Designing a nanobody against the MCM-like protein MJ0961

The target is the MCM-like protein MJ0961 from Methanocaldococcus jannaschii.

Target sequence: RNEELIETLNELGRKKNIIDILSNYLISQIKGYELVKKAIFLQQIKGAFKFLPDGTPLRRDSHILLITDPGIGKSTMLRRIARLFPQNAYASVTTATGGGLTAIVTREATEIGDGWVVKPGVFVRANEGTACIDELTVDKNVMKYILEAMESQTIHVNKGGINVKLPARCAVLAACNPKRGRFDRNLTVIEQIDIPAPLLSRFDLIFPLMDKPNRKSDEEIAEHILNTHIETATKDYKILGAIDIDGITVDEKLLKYYIIYARSCAYIEENQDLYLGEFDETKLIMPYLTDKAKKMIKKYYLEMRKLGEGDNPIPITARQLEAIIRIAEMHAKARLSDKVEDVDAEVAISIIDDCLKQVAYD

Starting nanobody, numbered sequentially along the chain: EVQLVESGGGVVQPGGSLRLSCAASGFTFSDYTLYWYRQAAGIERELIASIDTYGDTNYVKSVKGRFTISRDNSENTMYLQMNSLRAEDTGLYYCATDYYDFLTGTEYDSWGQGTLVTVSS

Predicted starting complex, target first:
């Protein structure tokens, strides 16, 4: 049973461009933005599970911020990811409160009197998953709750005789519009971000998505939308939203299995239900950083530190080094490798470098 | 300052209806869970209905099916629609709110002055 599934997953992992294919499949309703789709796909894989010497787990989630013109499809991307797993959750800051994101404690009438009830918010519901936070900049008062949840990864409730700690260990995929509602090409990206520096610094990847008029691109987008509507109306419903990769039919179910299998570092216990994705990660052997990959990452970090000694608007810190390592780990896991090789480091560096250049220099 | 002001109380015959209102000011109304309590003579104040920030409602058994709590966040007003009133519903009706800020550990409790409902034949 699992042997046939595992053979299929391993065959997929051997495909040279599997990460590009699956990331595009994951967010198939939106044309383009391949680098963003790849980053979001890797975010779902998660980095290596590791500990500091004092037993504190190292952060293995990367946080992604999308800053978009209207009509790009940011909400579509966020809702798509929110539906991917039961542990993923969605909230719009427009309708959310600090309690709605963290926890609400209320009194409710019962048969024996009234009592306190704790209702978990988005960050608690997204524990071990991804919290998709839309319209991040709409309410600045809510931003402080988001920052605290991202920093502490724990929601502490001490009210009405209730004293509990609710885990909120999640990746964040957030989206907002530029300060003036739409990007102005005469301004740098950093000038148009309406997010306080403490919160902005919590995001490993910041992607500006601009609506650039292009007749060829507009034609391709229109064709993609029209083809999607035609296919949803056709009679062969079981192939709706499926793709073929060298004779393997990949649908939503197989995509989910692949992501979970990659998270487990291509490990599954006999009789384990792969679909549930519940593993004792302390038993997993995480991919190790090869000497070649380490040298490549170190070289990039030191070169960027040199540039930061001048008037660099976004200095490179140890946090960015950790982010590069984390993304390289995600990429190695995503191709079902037990090693973080130079190809993984190259992709992680290219993603980080592209983000930094677009935000800081463009 | 936080203020809660009830209105809509009065005298009504058994089987009748009343609609209570609670006008709120001095705080961000949408952030708070809202409550109706009642107090009959010689009896302790009783929680009868609540509505949280998600709009989820809860009722004590004696009013369930007869009373409806609602909120209008755009008007900073909470309501209690009371139908099929009984003599035992007579009492002073209070609106109340509380809030727990997990960042500061601060609890906020506020009460109105009450509005009298009398159900008599």
């Amino acid at each position: 049973r699992n042997e046939e599934l595992i053979e299929t997953l391993n065959e997929l992992g051997r495909k040279k461009n599997i990460i590009d294919i699956l990331s595009n499949y994951l967010i198939s309703q939106i044309k383009g933005y391949e680098l963003v789709k790849k980053a979001i796909f890797l975010q779902q894989i998660k980095g290596a599970f590791k500990f500091l010497p004092d037993g504190t787990p190292l952060r293995r989630d990367s946080h992604i911020l999308l800053i978009t013109d209207p009509g790009i499809g940011k909400s579509t991307m966020l809702r798509r990811i929110a539906r991917l797993f039961p542990q993923n959750a969605y909230a719009s800051v427009t309708t959310a409160t600090g309690g709605g994101l963290t926890a609400i404690v209320t009194r409710e009438a019962t048969e024996i009197g009234d009592g306190w009830v704790v209702k978990p918010g988005v960050f608690v519901r997204a524990n071990e998953g991804t919290a998709c936070i839309d319209e991040l900049t709409v309410d600045k008062n809510v931003m402080k709750y988001i920052l605290e949840a991202m920093e502490s990864q724990t929601i502490h409730v001490n009210k009405g005789g209730i004293n509990v700690k609710l885990p909120a260990r999640c990746a964040v995929l957030a989206a907002c519009n530029p300060k003036r509602g739409r990007f102005d090409r005469n301004l740098t990206v950093i000038e148009q971000i309406d997010i306080p520096a403490p919160l902005l610094s919590r995001f490993d990847l910041i992607f500006p998505l601009m609506d650039k008029p292009n007749r060829k691109s507009d034609e391709e987008i229109a064709e993609h939308i029209l083809n999607t509507h035609i296919e949803t109306a056709t009679k062969d419903y079981k192939i709706l939203g499926a793709i073929d990769i060298d004779g393997i039919t990949v649908d939503e179910k197989l995509l989910k299995y692949y992501i979970i299998y990659a998270r487990s570092c291509a490990y599954i216990e006999e009789n384990q239900d792969l679909y549930l994705g519940e593993f004792d990660e302390t038993k997993l052997i995480m991919p190790y950083l090869t000497d070649k990959a380490k040298k490549m990452i170190k070289k990039y970090y030191l070169e960027m530190r040199k540039l930061g000694e001048g008037d660099n608007p976004i200095p490179i810190t140890a946090r960015q080094l950790e982010a590069i390592i984390r993304i390289a780990e995600m990429h190695a896991k995503a191709r079902l490798s037990d090693k973080v090789e130079d190809v993984d480091a190259e992709v992680a560096i290219s993603i980080i470098d592209d983000c930094l250049k677009q935000v800081a220099y463009d | 300052e936080v203020q809660l002001v009830e209105s809509g109380g009065g005298v009504v015959q058994p089987g009748g209806s009343l609609r209570l209102s609670c006008a709120a000011s001095g705080f961000t109304f949408s952030d708070y869970t809202l409550y109706w309590y009642r107090q009959a003579a010689g009896i302790e104040r009783e929680l009868i209905a609540s509505i949280d920030t998600y709009g989820d409602t809860n009722y004590v058994k004696s009013v369930k099916g007869r009373f409806t709590i609602s909120r209008d966040n755009s008007e900073n007003t909470m309501y209690l629609q009371m139908n099929s009133l009984r003599a035992e519903d007579t009492g002073l009706y209070y609106c109340a709110t509380d809030y727990y800020d997990f960042l500061t550990g601060t609890e906020y409790d506020s009460w109105g002055q009450g509005t009298l409902v009398t159900v008599s034949s």

All structures and effects on binding are computed predictions, not measurements.

Is a nanobody with arginine in place of Ser30, lysine in place of Thr97 and histidine in place of Ser110 a stronger binder than the starting baseline? No, it is predicted to be weaker. Ser30 in CDR1 only grazes target Thr97, and the two CDR3 positions have no consistent contact. The candidate cannot be placed reliably on the target, so contacts do not reveal which mutation is responsible.

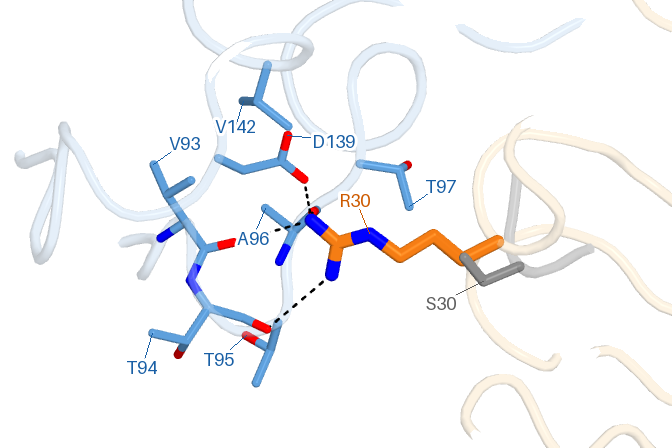
Arginine in place of Ser30, with target Ala96, Thr97 and Asp139; in close-ups the old side chain is gray, the new one orange and target residues blue. Here and below, any dashes link polar atoms that lie close in one sampled model; a bond that most other predictions lack is treated as absent in the text.

What do aspartate in place of Tyr35 and leucine in place of Thr53 do to the nanobody's affinity? They lower predicted affinity sharply, and the baseline stays. Tyr35 in CDR1 rests against target Arg107 and hydrogen-bonds to its backbone, while Thr53 in CDR2 merely brushes target Thr97 and Ile104. Losing the aromatic ring is a plausible cause, but the mutations come together and yield no dependable pose.

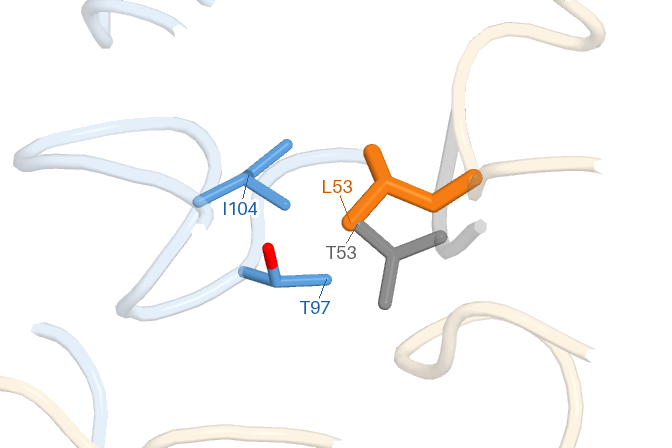
Leucine in place of Thr53, with target Thr97 and Ile104.

Do glutamine in place of Thr53 and tyrosine in place of Ser110 in the binder strengthen or weaken the complex? They strengthen the modelled complex, and this candidate becomes the baseline. The longer Gln53 hydrogen-bonds to target Thr97 and lies against Ile104, while binder position 110 stays out of contact. Binder Phe102 also shifts from target Thr102 and Tyr145 toward Ala103, Val105 and Val157, so the gain may have several sources.

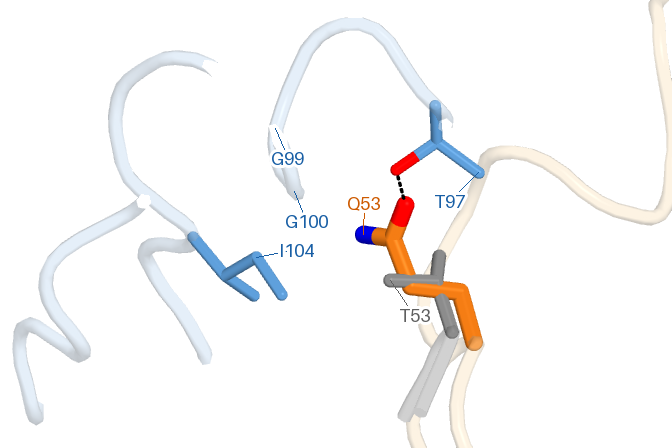
Glutamine in place of Thr53, with target Thr97, Gly100 and Ile104.

Can you tell whether tyrosine in place of both Phe102 and Glu107 in CDR3 improves affinity? No, predicted affinity is steady, and neither mutation is kept. Tyr102 moves against target Thr102, Tyr145, Glu148 and Ile155, hydrogen-bonding to the Tyr145 backbone. Tyr107 retains contact with target Lys159 and adds Trp116, but binder Asp98 loses its salt bridge to the former and its packing against the latter. Gains and losses may cancel.

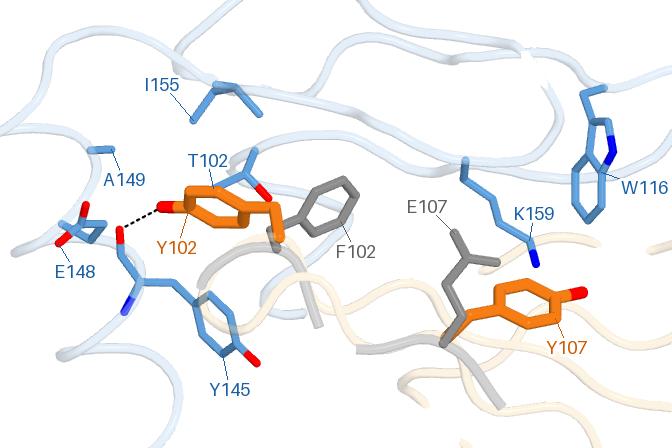
Tyrosine in place of Phe102 and Glu107, with target Thr102, Trp116, Tyr145 and Lys159.

Is the candidate with tryptophan in place of Tyr59 and arginine in place of Tyr99 a stronger binder than the baseline? No, it is computed to be equivalent and is set aside. Position 59 in CDR2 skims target Ala109 with either ring. Arg99 in CDR3 brushes target Lys159, as tyrosine does, and also Tyr145. Both positions apparently remain too peripheral to matter here.

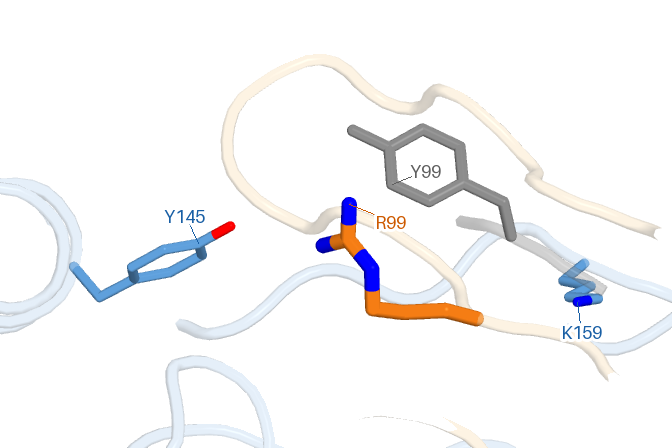
Arginine in place of Tyr99, with target Tyr145 and Lys159.

What do histidine in place of Tyr32 and threonine in place of Gln53 do to the binder's affinity? They raise predicted affinity slightly, giving a new baseline. The mutated sites do not explain this: position 32 in CDR1 has no stable contact, and Thr53 gives up the hydrogen bond to target Thr97. Changes elsewhere may compensate, including a salt bridge from binder Lys61 to target Glu111.

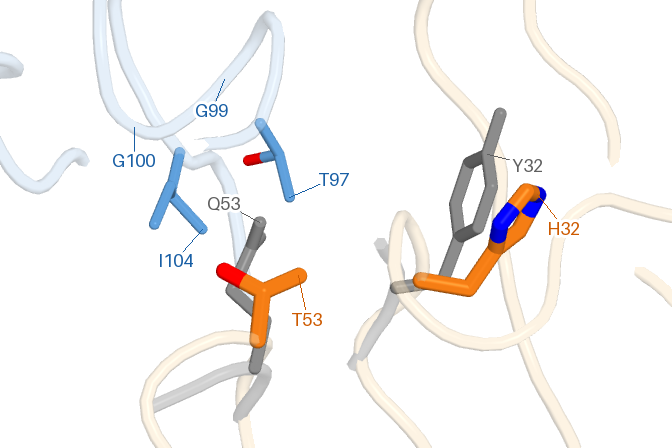
Threonine in place of Gln53 and histidine in place of Tyr32, with target Thr97 and Ile104.

Does the complex strengthen or weaken when the binder has arginine in place of Ser30, tyrosine in place of His32, glutamine in place of Thr33, serine in place of Thr106 and histidine in place of Tyr110? It is predicted to strengthen, and all five mutations enter the baseline. Where serine only grazes the target, the long, positive Arg30 forms a salt bridge with target Asp139 and a hydrogen bond to the Ala96 backbone. Gln33 keeps threonine's contact with target Thr106, adds Ile104 and hydrogen-bonds to the backbone of strand residue Val105.

Binder Tyr35, Ser50 and Tyr99 gain hydrogen bonds too. The other mutated positions make no lasting contact, so Arg30 and Gln33 are the likeliest contributors, though this candidate isolates neither.

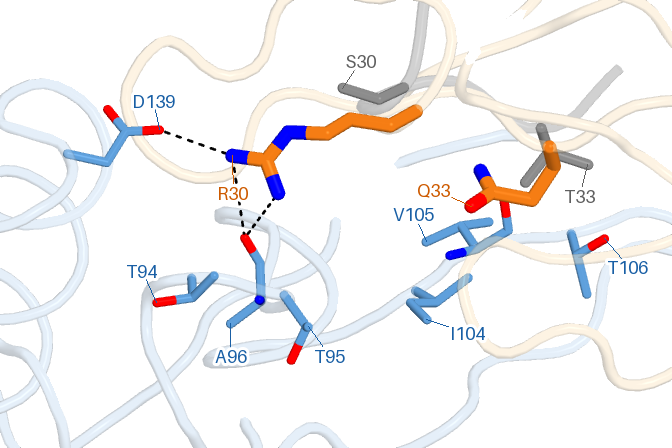
Arginine in place of Ser30 and glutamine in place of Thr33, with target Ala96, Val105, Thr106 and Asp139.

Would you expect methionine in place of Leu103 and glutamine in place of Glu107 in CDR3 to improve affinity? No, computed affinity holds steady, as does the baseline. Methionine covers the same target helix residues as leucine, Lys144, Tyr145 and Glu148, suggesting that either hydrophobic side chain serves. Gln107 stays against target Lys159 and adds a hydrogen bond to the Asn158 backbone, without evident benefit.

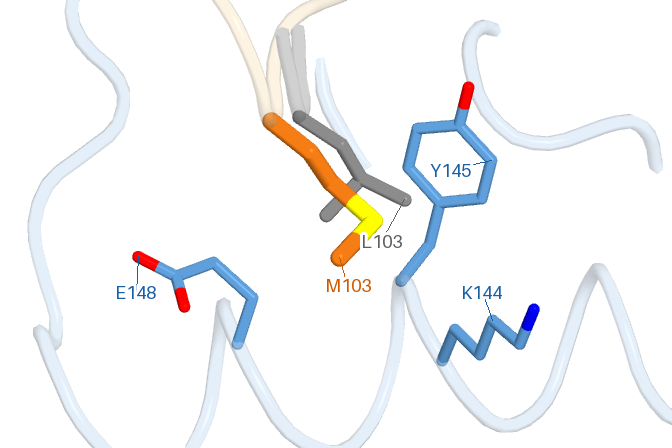
Methionine in place of Leu103, with target Lys144, Tyr145 and Glu148.

Is the candidate with histidine in place of Tyr32 and glutamate in place of Asp109 a stronger binder than the baseline? No, it is predicted to be equivalent and is not kept. Position 32 remains out of contact, and the longer acid in CDR3 only just reaches target Arg107, forming no salt bridge.

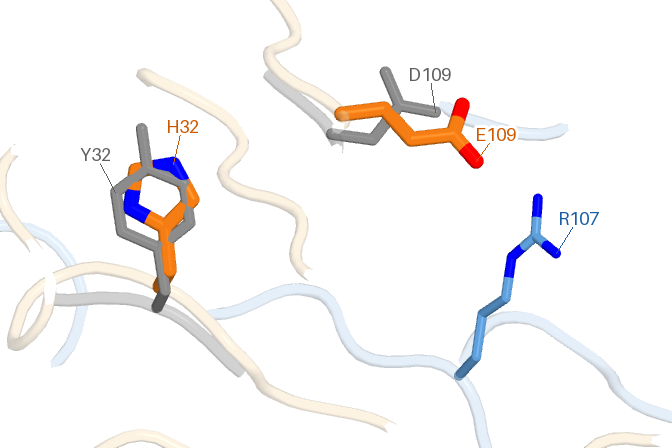
Glutamate in place of Asp109 and histidine in place of Tyr32, with target Arg107.

What do threonine in place of Gln33, threonine in place of Tyr99 and tryptophan in place of Phe102 do to the binder's affinity? They lower expected affinity slightly, so the baseline stands. Thr33 loses the hydrogen bond to the target Val105 backbone, and Thr99 loses the one to target Tyr145. Trp102 preserves phenylalanine's packing and adds a hydrogen bond to target Thr102, but the losses seem to outweigh it.

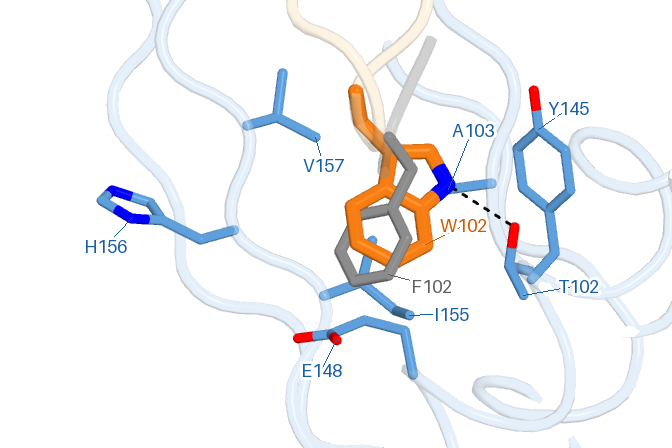
Tryptophan in place of Phe102, with target Thr102, Ala103, Tyr145 and Ile155.

Do histidine in place of Tyr32 and tryptophan in place of Phe102 in the binder strengthen or weaken the complex? They strengthen the predicted complex slightly, and both carry forward. Like phenylalanine, tryptophan nestles among target Thr102, Tyr145, Glu148 and Ile155, but its ring has an NH donor, and it hydrogen-bonds to Thr102. Nearby, binder Asp101 settles against target Tyr145, and binder Glu107 forms a salt bridge with target Lys159. With His32 out of contact, tryptophan is the more probable cause.

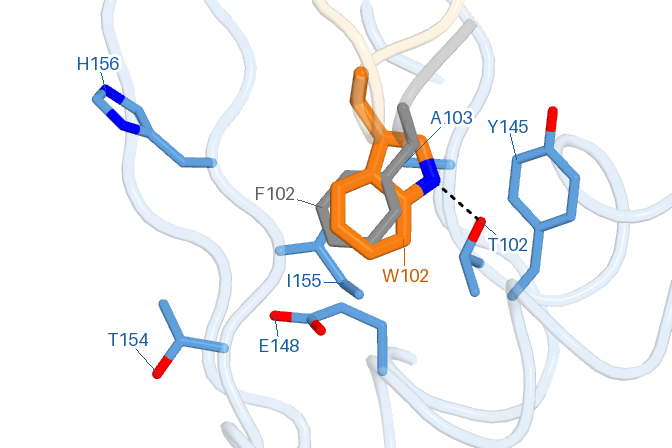
Tryptophan in place of Phe102, with target Thr102, Tyr145, Glu148 and Ile155.

Can you say whether methionine in place of Asp101 in CDR3 improves affinity? No, predicted affinity drops steeply, and aspartate stays. Asp101 lies against target Tyr145 and hydrogen-bonds to it, whereas the methionine candidate has no trustworthy pose. This lone mutation accounts for the loss, presumably because a longer, nonpolar side chain cannot replace that polar contact or support the same loop shape.

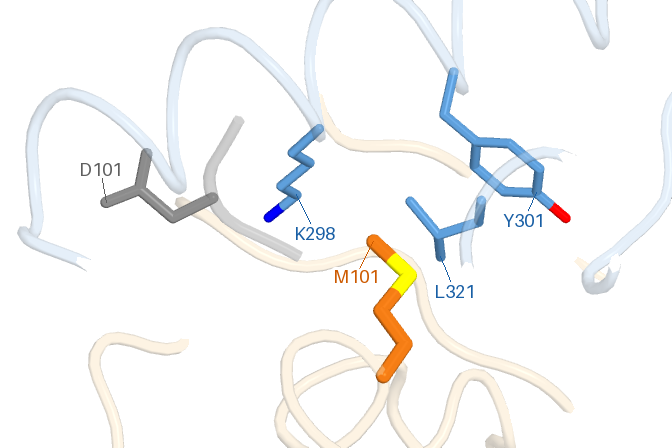
Methionine in place of Asp101, with the baseline overlaid on the candidate's pose and target Lys298, Tyr301 and Leu321 drawn.

Is the candidate with tyrosine in place of His32, threonine in place of Gln33 and histidine in place of Tyr99 a stronger binder than the baseline? No, it is modelled as weaker and is dropped. Thr33 still meets target Thr106 but lacks the hydrogen bond to the Val105 backbone, and binder Tyr35 and Ser50 lose hydrogen bonds to the same target strand. Binder positions 32 and 99 have little or no contact either way.

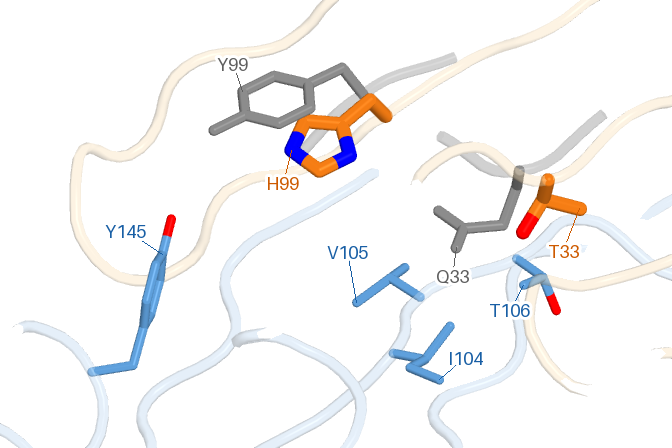
Threonine in place of Gln33 and histidine in place of Tyr99, with target Val105, Thr106 and Tyr145.

Would you expect tyrosine in place of His32 and histidine in place of Tyr99 to improve the binder's affinity? No, predicted affinity is about the same, and the baseline remains. Position 32 stays clear of the target, and position 99 sheds only glancing contacts with target Tyr145 and Lys159. This candidate differs from the previous one only in retaining Gln33, which ties that earlier loss to threonine at position 33.

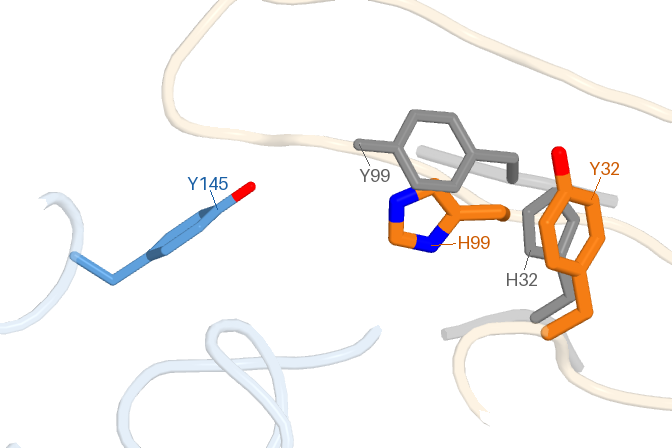
Histidine in place of Tyr99 and tyrosine in place of His32, with target Tyr145.

The best design overall differs from the start by Arg30, His32, Gln33, Trp102, Ser106 and His110. It is predicted to bind far better than the starting nanobody, with moderate confidence in the modelled interface.

Final sequence: EVQLVESGGGVVQPGGSLRLSCAASGFTFRDHQLYWYRQAAGIERELIASIDTYGDTNYVKSVKGRFTISRDNSENTMYLQMNSLRAEDTGLYYCATDYYDWLTGSEYDHWGQGTLVTVSS

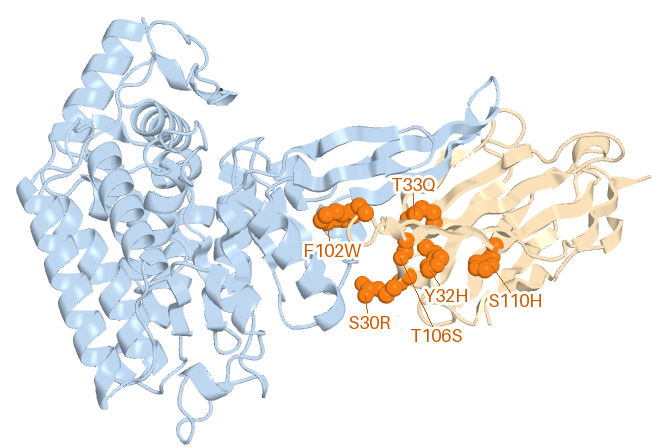
The whole final complex, with the target pale blue, the binder pale orange and side chains that differ from the start as orange spheres.

The predictions favor a binder that hydrogen-bonds to the target strand from Ile104 to Ala109. Binder Gln33, which reaches backbone that threonine misses, has the clearest support there, and Tyr35, Ser50, Asn58 and framework Leu47 line the same strand. Binder Tyr54 bonds to target backbone nearby. Complementary charges surround these contacts: binder Arg30 pairs with target Asp139, binder Asp52 and Asp56 with target Lys119, and binder Glu107 with target Lys159.

In CDR3, the predictions favor aromatic Tyr100 against target Val157 to Lys159. Facing the target helix around Tyr145, they favor aspartate at binder position 101, a large aromatic at 102, with tryptophan perhaps slightly ahead, and leucine or methionine at 103. Binder positions 32, 59, 99 and 109 appear fairly tolerant. The mutations to avoid are methionine at 101, threonine at 33 and, less certainly because it is not tested alone, aspartate at 35.